# Nanobody recognition of an MmcQ/YjbR family protein

The target was an MmcQ/YjbR family DNA-binding protein from the Terrabacteria group.

Target sequence: MVTVEDVREVARRLPRTTEHLIHDRVKFRVGKIVYVAFSRDEETMGFAFPREEREALVASQPTVFHLPGATDLRFAWAQAWLATLDHRQMHELVTDAWRMVVPKRVSAAHVAALPDP

Starting nanobody, numbered sequentially: QLQLQESGPGLVKPSETLSLTCTVSGGGSNLNFGYWGWIRQPPGKGLEWIGHIFAGISTKYNPSLENRVTISVDTSKNQFSLKLSSVTAADTAVYYCARLRLVGGEIAHRGQGTLVTVSS

Structure prediction before any mutation:
């Protein structure tokens, strides 16, 4: 359903975003902070997400979302299967992940300039 | 486009429970995804975040209100609700339901608001 290119189209419109290929994984960063990363096989998208809410996210749609692997559980991070993720959800998740890593002034100005979904 | 509409009684007696419902429709109206919340504005004052429910499952409430607040979801009607118990005149405000952003409780979309007056 969603592809890496679909996500790239959203991410490149977000201020301060740069794209990187790190250990064969596409990643989107603000400065040194990764807010979206794909698996090497590009089947999953990882994204910045509050630790306290990610179990509810997974429980609400377990065919779409899953927890990160054990070594990443300490980070504010969750994962989605690209095949089951829809474009509206992807747009909101990518934008919100970016909002977690930029100053509020930057995100508030950008979001105010966008049309509603 | 996303639409939110508040409904409920505009007058509530002191010590009783304020009960409001938000009906959600349009694009992005899936209550199993995102943050859905209640905000109020007392006369002549700023907006106060009451609380929210994330993905129909996880609730958080303003600590100053949390002993009196319940937010719940009815996915079959695509509605979410606020109950605020033991109200006083201080609870008189315009109440808004809203789709909230992930960080900071910022408003992404809100309804038109409904005035609730607490009075004998």
């Amino acid at each position: 359903m969603v592809t890496v290119e679909d996500v790239r189209e959203v991410a490149r419109r977000l201020p301060r975003t740069t794209e990187h290929l790190i250990h064969d994984r596409v990643k989107f960063r603000v400065g040194k902070i990764v807010y979206v990363a794909f698996s090497r096989d590009e089947e999953t998208m990882g994204f910045a997400f509050p630790r306290e809410e990610r179990e509810a996210l997974v429980a609400s749609q377990p065919t779409v979302f899953h927890l990160p692997g054990a070594t990443d559980l300490r980070f504010a991070w969750a994962q989605a299967w690209l095949a089951t993720l829809d474009h509206r959800q992807m747009h909101e998740l990518v934008t919100d992940a970016w909002r977690m890593v930029v100053p509020k002034r930057v995100s508030a100005a950008h979001v105010a300039a966008l049309p509603d979904p | 486009q996303l639409q939110l509409q508040e409904s409920g009684p505009g007058l509530v007696k002191p010590s009783e429970t304020l009960s409001l419902t938000c009906t959600v429709s349009g694009g992005g109206s899936n209550l199993n995804f995102g943050y859905w919340g209640w905000i109020r504005q007392p006369p002549g004052k700023g907006l106060e975040w009451i609380g929210h429910i994330f993905a129909g499952i996880s609730t958080k409430y303003n600590p100053s209100l949390e002993n009196r607040v319940t937010i719940s979801v009815d996915t079959s009607k695509n509605q979410f609700s606020l109950k605020l118990s033991s109200v006083t005149a201080a609870d008189t405000a315009v109440y808004y339901c809203a789709r909230l952003r992930l960080v900071g409780g910022e408003i992404a979309h809100r309804g038109q608001g409904t005035l609730v007056t607490v009075s004998s």

None of these binders was made or assayed; all structures and effects on binding are predictions.

## F33I/V103I

F33I/V103I in the binder was expected to lower affinity. In CDR1, F33 had rested against target L57, F65, Q89, E92 and L93, whereas isoleucine reached only Q61 and Q89. In CDR3, I103 kept target M100 and added packing and a backbone hydrogen bond with target R99. That gain probably could not offset the missing ring and a lost hydrogen bond from binder N32 to target S60.

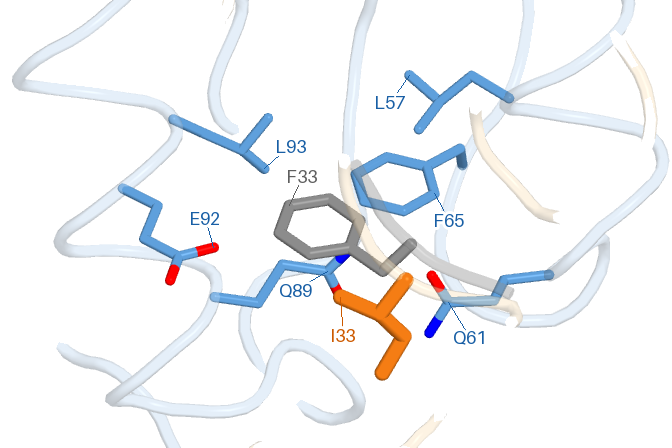
F33I, with the old side chain gray, the new one orange, and target residues including L57, F65 and L93 blue. In every panel, a dashed line is a polar contact in that particular model; the description keeps to bonds found in a majority of the models.

## G28N/F33V

G28N/F33V was predicted to weaken the interaction greatly, and no reliable pose emerged. Binder G28 had only grazed target R88, so shrinking the well-packed F33 was the likelier cause.

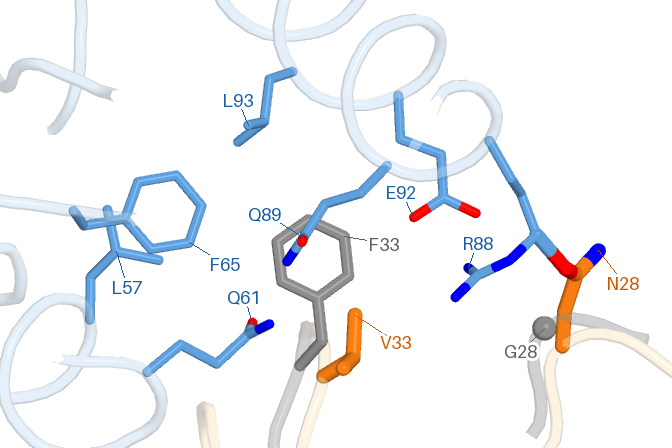
G28N/F33V near target L57, F65, R88 and L93.

## F33M/V103W

With F33M/V103W in the sequence, computed affinity was much lower, and the binding geometry was uncertain. Flexible methionine may have replaced the flat ring poorly, or tryptophan may have crowded target M100.

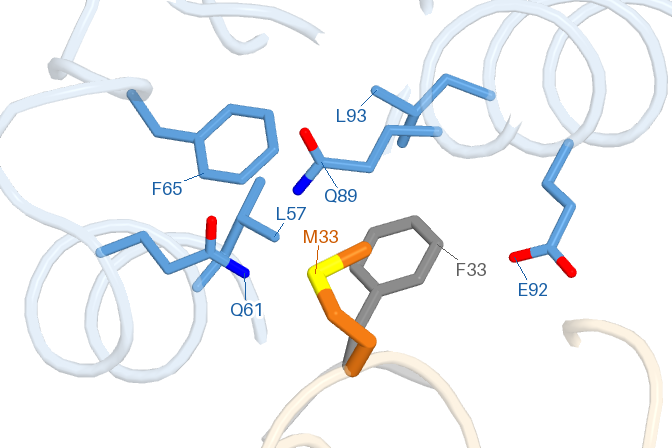
F33M near target L57, F65 and L93.

## G27Y/R101K

Relative to the current lead, G27Y/R101K made the modelled interaction far weaker. Binder G27 had skimmed target R88, while R101 had lain against target R99 and V111. Lysine preserved the positive charge, but without a dependable structure neither mutation could be blamed.

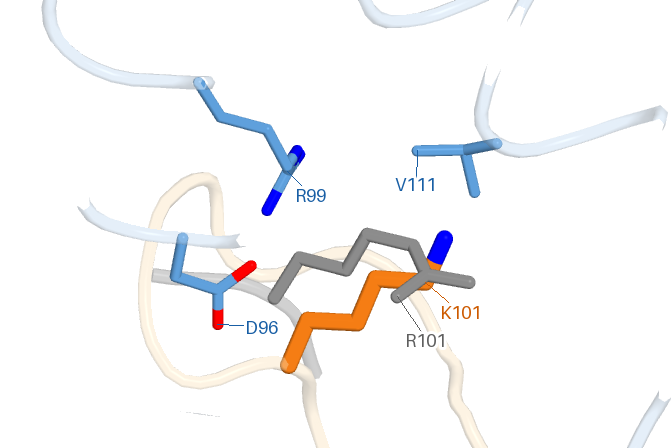
R101K beside target D96, R99 and V111.

## F54Y/R101L

The model suggested that F54Y/R101L left affinity much lower than before. In CDR2, F54 had covered target F49, E53, A56 and L57. The design added a hydroxyl there and removed a CDR3 charge, but it could not be placed reliably, leaving the cause open.

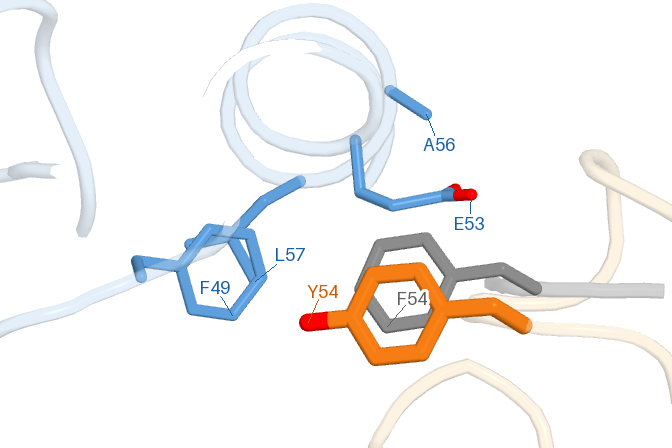
F54Y beside target F49, E53, A56 and L57.

## F33N/R101F

For F33N/R101F, predicted affinity declined. Binder N33 traded the ring's broad packing for a hydrogen bond to target Q89, probably a poor exchange on a partly hydrophobic surface. F101 still met target R99 and V111. Elsewhere, target E53 switched its hydrogen bond from binder S58 to Y35, and the bond to target S60 disappeared.

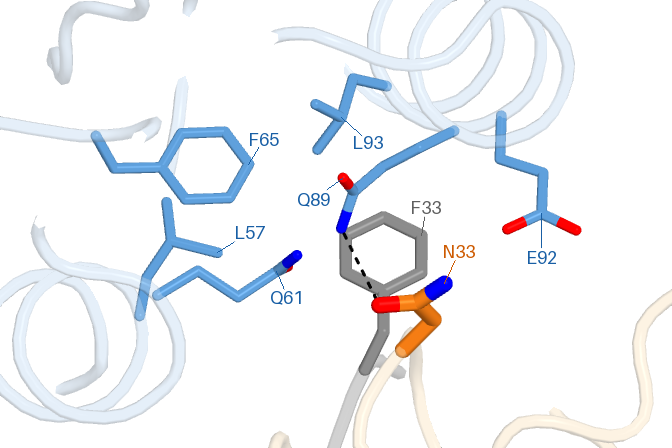
F33N near target L57, F65 and Q89.

## I57L/L102Y

I57L/L102Y was expected to reduce affinity. In CDR2, leucine touched target A56, A59 and S60, just as isoleucine had. In CDR3, Y102 retained target D96 and also reached P50. These contacts did not explain the decline.

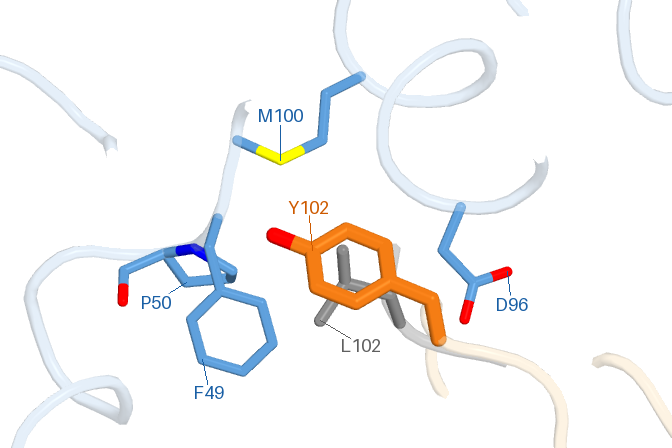
L102Y beside target F49, P50, D96 and M100.

## G27D/R99T

The predicted effect of G27D/R99T was to weaken the interaction. Binder D27 formed a salt bridge with target R88, but replacing binder R99 removed the bridge to target E92. The original ion pair may have been worth more, or the loop may have needed glycine's flexibility.

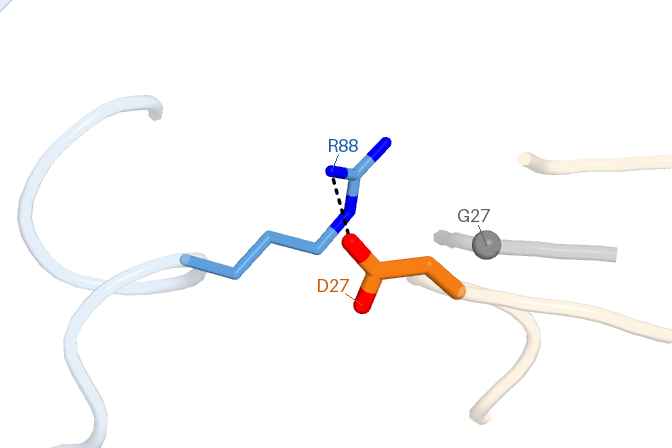
G27D beside target R88.

## N32L/Y35V

Once N32L/Y35V was in the sequence, computed affinity was higher, and this design became the current lead. In CDR1, L32 kept the hydrogen bond to target S60, which ran through the backbone and did not require asparagine. V35 gave up tyrosine's packing against target E53, and binder H109 lost target P117. The contacts offered no clear reason for the gain.

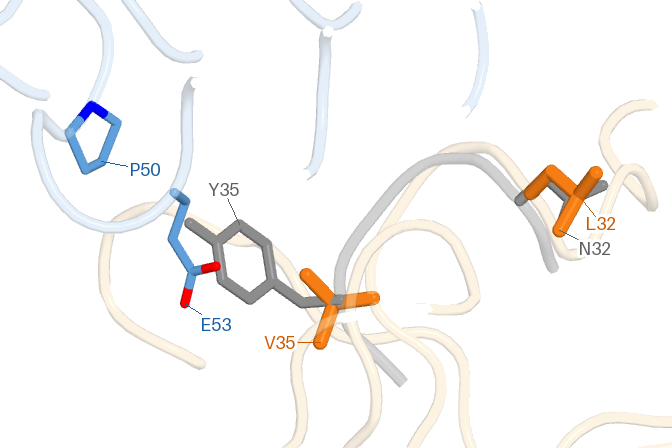
N32L/Y35V with target P50 and E53.

## F54Y/S58D

Compared with the new lead, F54Y/S58D made the predicted interaction far weaker, with no trustworthy pose. Binder S58 had hydrogen-bonded to target E53. Aspartate would replace that donor with a negative charge beside another, a plausible source of repulsion.

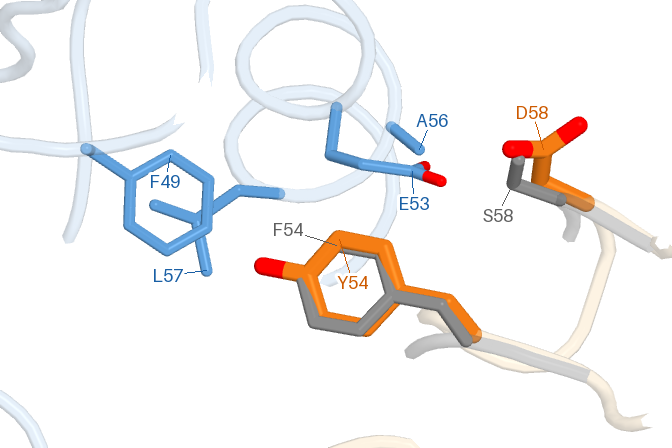
F54Y/S58D laid onto the earlier design's pose, with target F49, E53, A56 and L57.

## S58N/V103I

Modelling suggested that S58N/V103I left affinity higher than before, and both mutations were carried forward. Binder N58 preserved the hydrogen bond to target E53 and, along with binder A55, gained contact with target A56. In the preceding lead, V103 already touched target D96 and M100 and made a backbone hydrogen bond with target R99. Isoleucine kept these and added packing against P50 and R99. Both larger side chains may have filled spare room without sacrificing polar contacts.

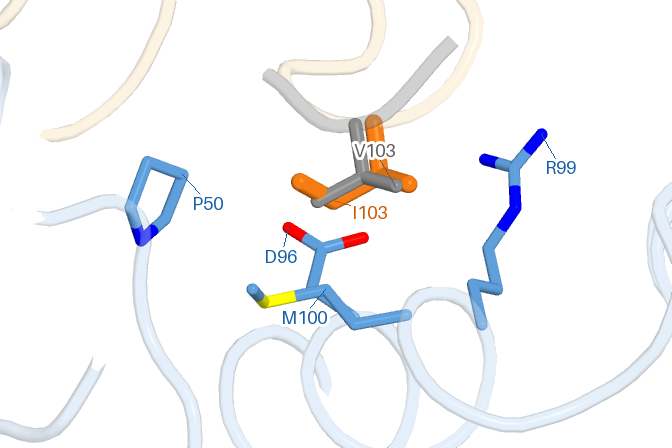
V103I among target P50, D96, R99 and M100.

## F54Y/A108H

For F54Y/A108H, predicted affinity improved, making this design the current lead. Binder Y54 covered the same residues as phenylalanine, while position 108 exchanged a marginal contact with target D116 for one with P117. Binder L32 gained a backbone hydrogen bond to target Q61, and H109 lost target D116. A small shift in fit may have helped. The result suggested that the earlier F54Y designs had suffered from their partner mutations or their different background.

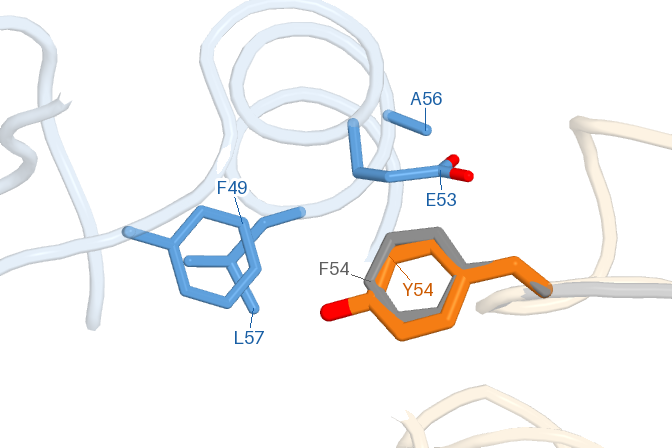
F54Y with target F49, E53, A56 and L57.

## R101F/G104K

R101F/G104K was expected to lower affinity sharply, and the complex could not be modelled with confidence. Binder R101 and G104 had both been near target R99. Phenylalanine removed one positive charge from that neighbourhood, but lysine introduced another and may also have distorted CDR3.

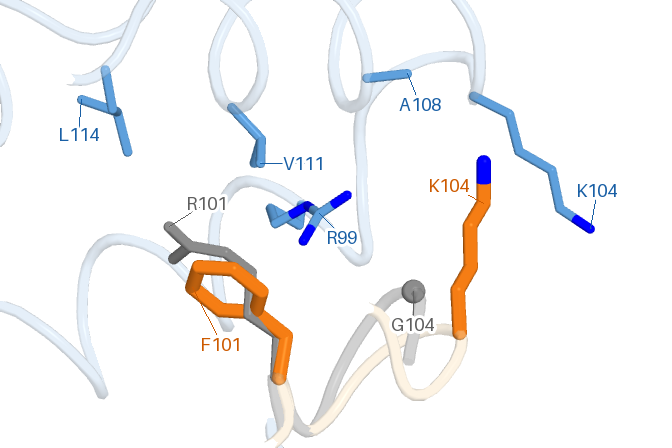
Binder R101F/G104K laid onto the earlier design's pose, near target R99, V111 and L114.

## G28S/Y54F

G28S/Y54F weakened the modelled interaction. Binder S28 lay against target P117, whereas glycine had brushed R88, and F54 kept tyrosine's packing partners. The result was consistent with a preference for tyrosine, although losing the glycine could equally have been responsible.

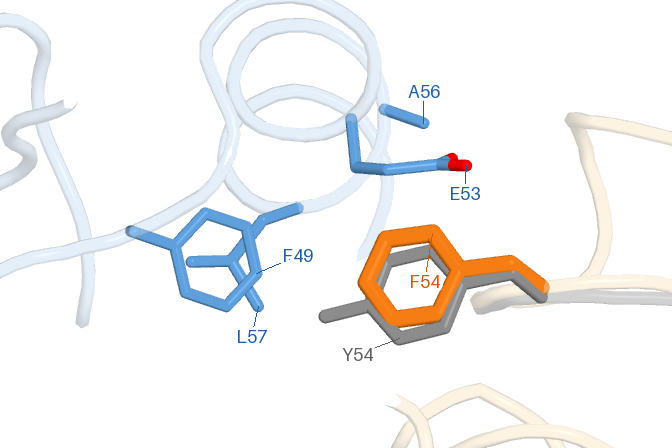
Y54F beside target F49, E53, A56 and L57.

## G27Y/A55S

With G27Y/A55S in place, predicted affinity was much lower. Binder Y27 made fuller contact with target R88, and S55 stayed against target A56, so the contacts did not account for the loss. A stiffer CDR1 or a hydroxyl beside a nonpolar methyl group might have contributed.

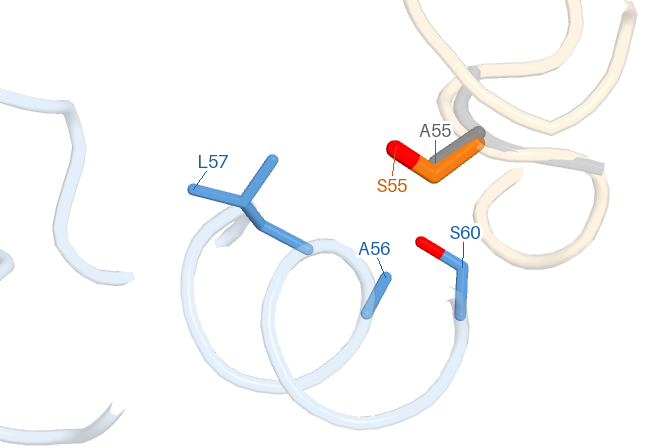
A55S near target A56, L57 and S60.

## Y54F/I103G

Against the current lead, Y54F/I103G made the computed interaction far weaker. Binder F54 retained its neighbours, but G103 lost isoleucine's hold on target P50, D96, R99 and M100, probably the main cost. Binder L102 took over contacts with target D96 and R99, apparently without compensating, and L32 lost its bond to target Q61.

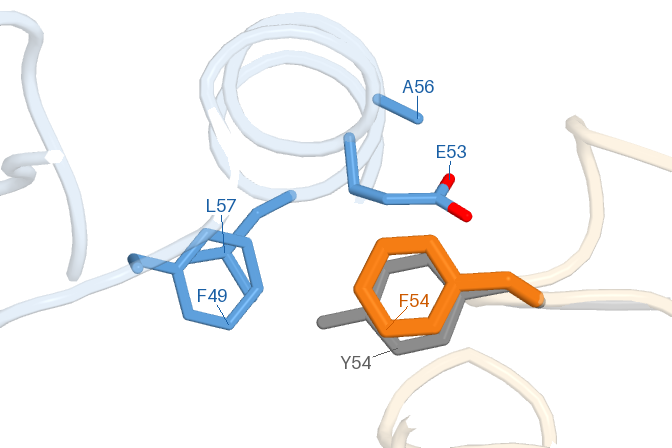
Y54F with target F49, E53, A56 and L57.

## N30H/G104E

The model suggested that N30H/G104E left affinity far lower, and it gave no convincing pose. Binder N30 had only skirted target Q61 and Q89. Glutamate at binder position 104 might have complemented target R99, yet designs with either charge there fared badly, hinting that glycine's size or flexibility mattered more.

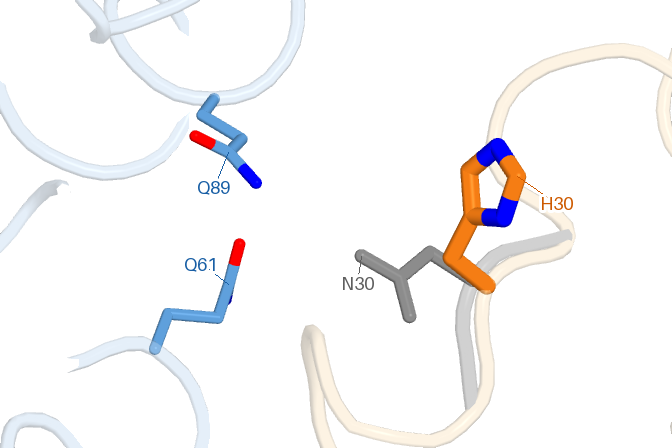
N30H laid onto the earlier design's pose, near target Q61 and Q89.

## N32L/Y35V/F54Y/S58N/V103I/A108H

The best design carried these six mutations. Its interface was modelled confidently, and it was predicted to bind far better than the starting nanobody.

Final sequence: QLQLQESGPGLVKPSETLSLTCTVSGGGSNLLFGVWGWIRQPPGKGLEWIGHIYAGINTKYNPSLENRVTISVDTSKNQFSLKLSSVTAADTAVYYCARLRLIGGEIHHRGQGTLVTVSS

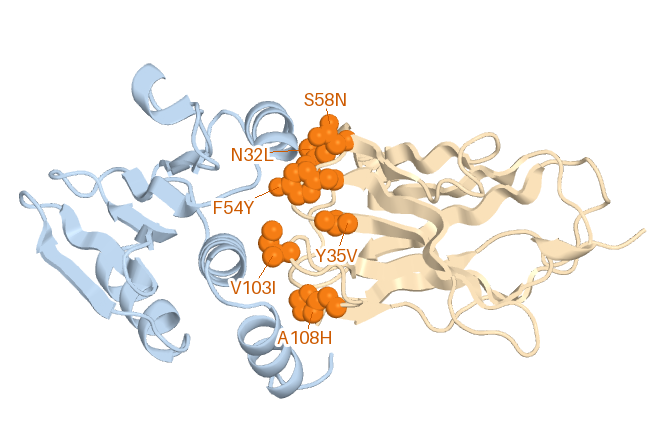
The final complex, with the target pale blue, the binder pale orange and the mutated side chains as orange spheres.

The predictions favored three packing anchors: phenylalanine at binder position 33 against target L57, F65 and L93; an aromatic ring, possibly best as tyrosine, at 54 against target F49, E53, A56 and L57; and a branched hydrophobic residue such as isoleucine at 103 against target P50 and M100. Around these, they favored nonpolar side chains at binder 57 and 102, a neutral hydrogen-bond donor at 58 for target E53, and backbone bonds from 32 to target S60 and Q61. Salt bridges joined binder R99 to target E92 and binder E106 to target R99.

The predictions disfavored designs that removed the binder's F33 ring or I103 side chain, put an acid at 58, or replaced its R99, R101 or glycines 27, 28 and 104. Because the mutations came in pairs, each preference at a single position remained an inference.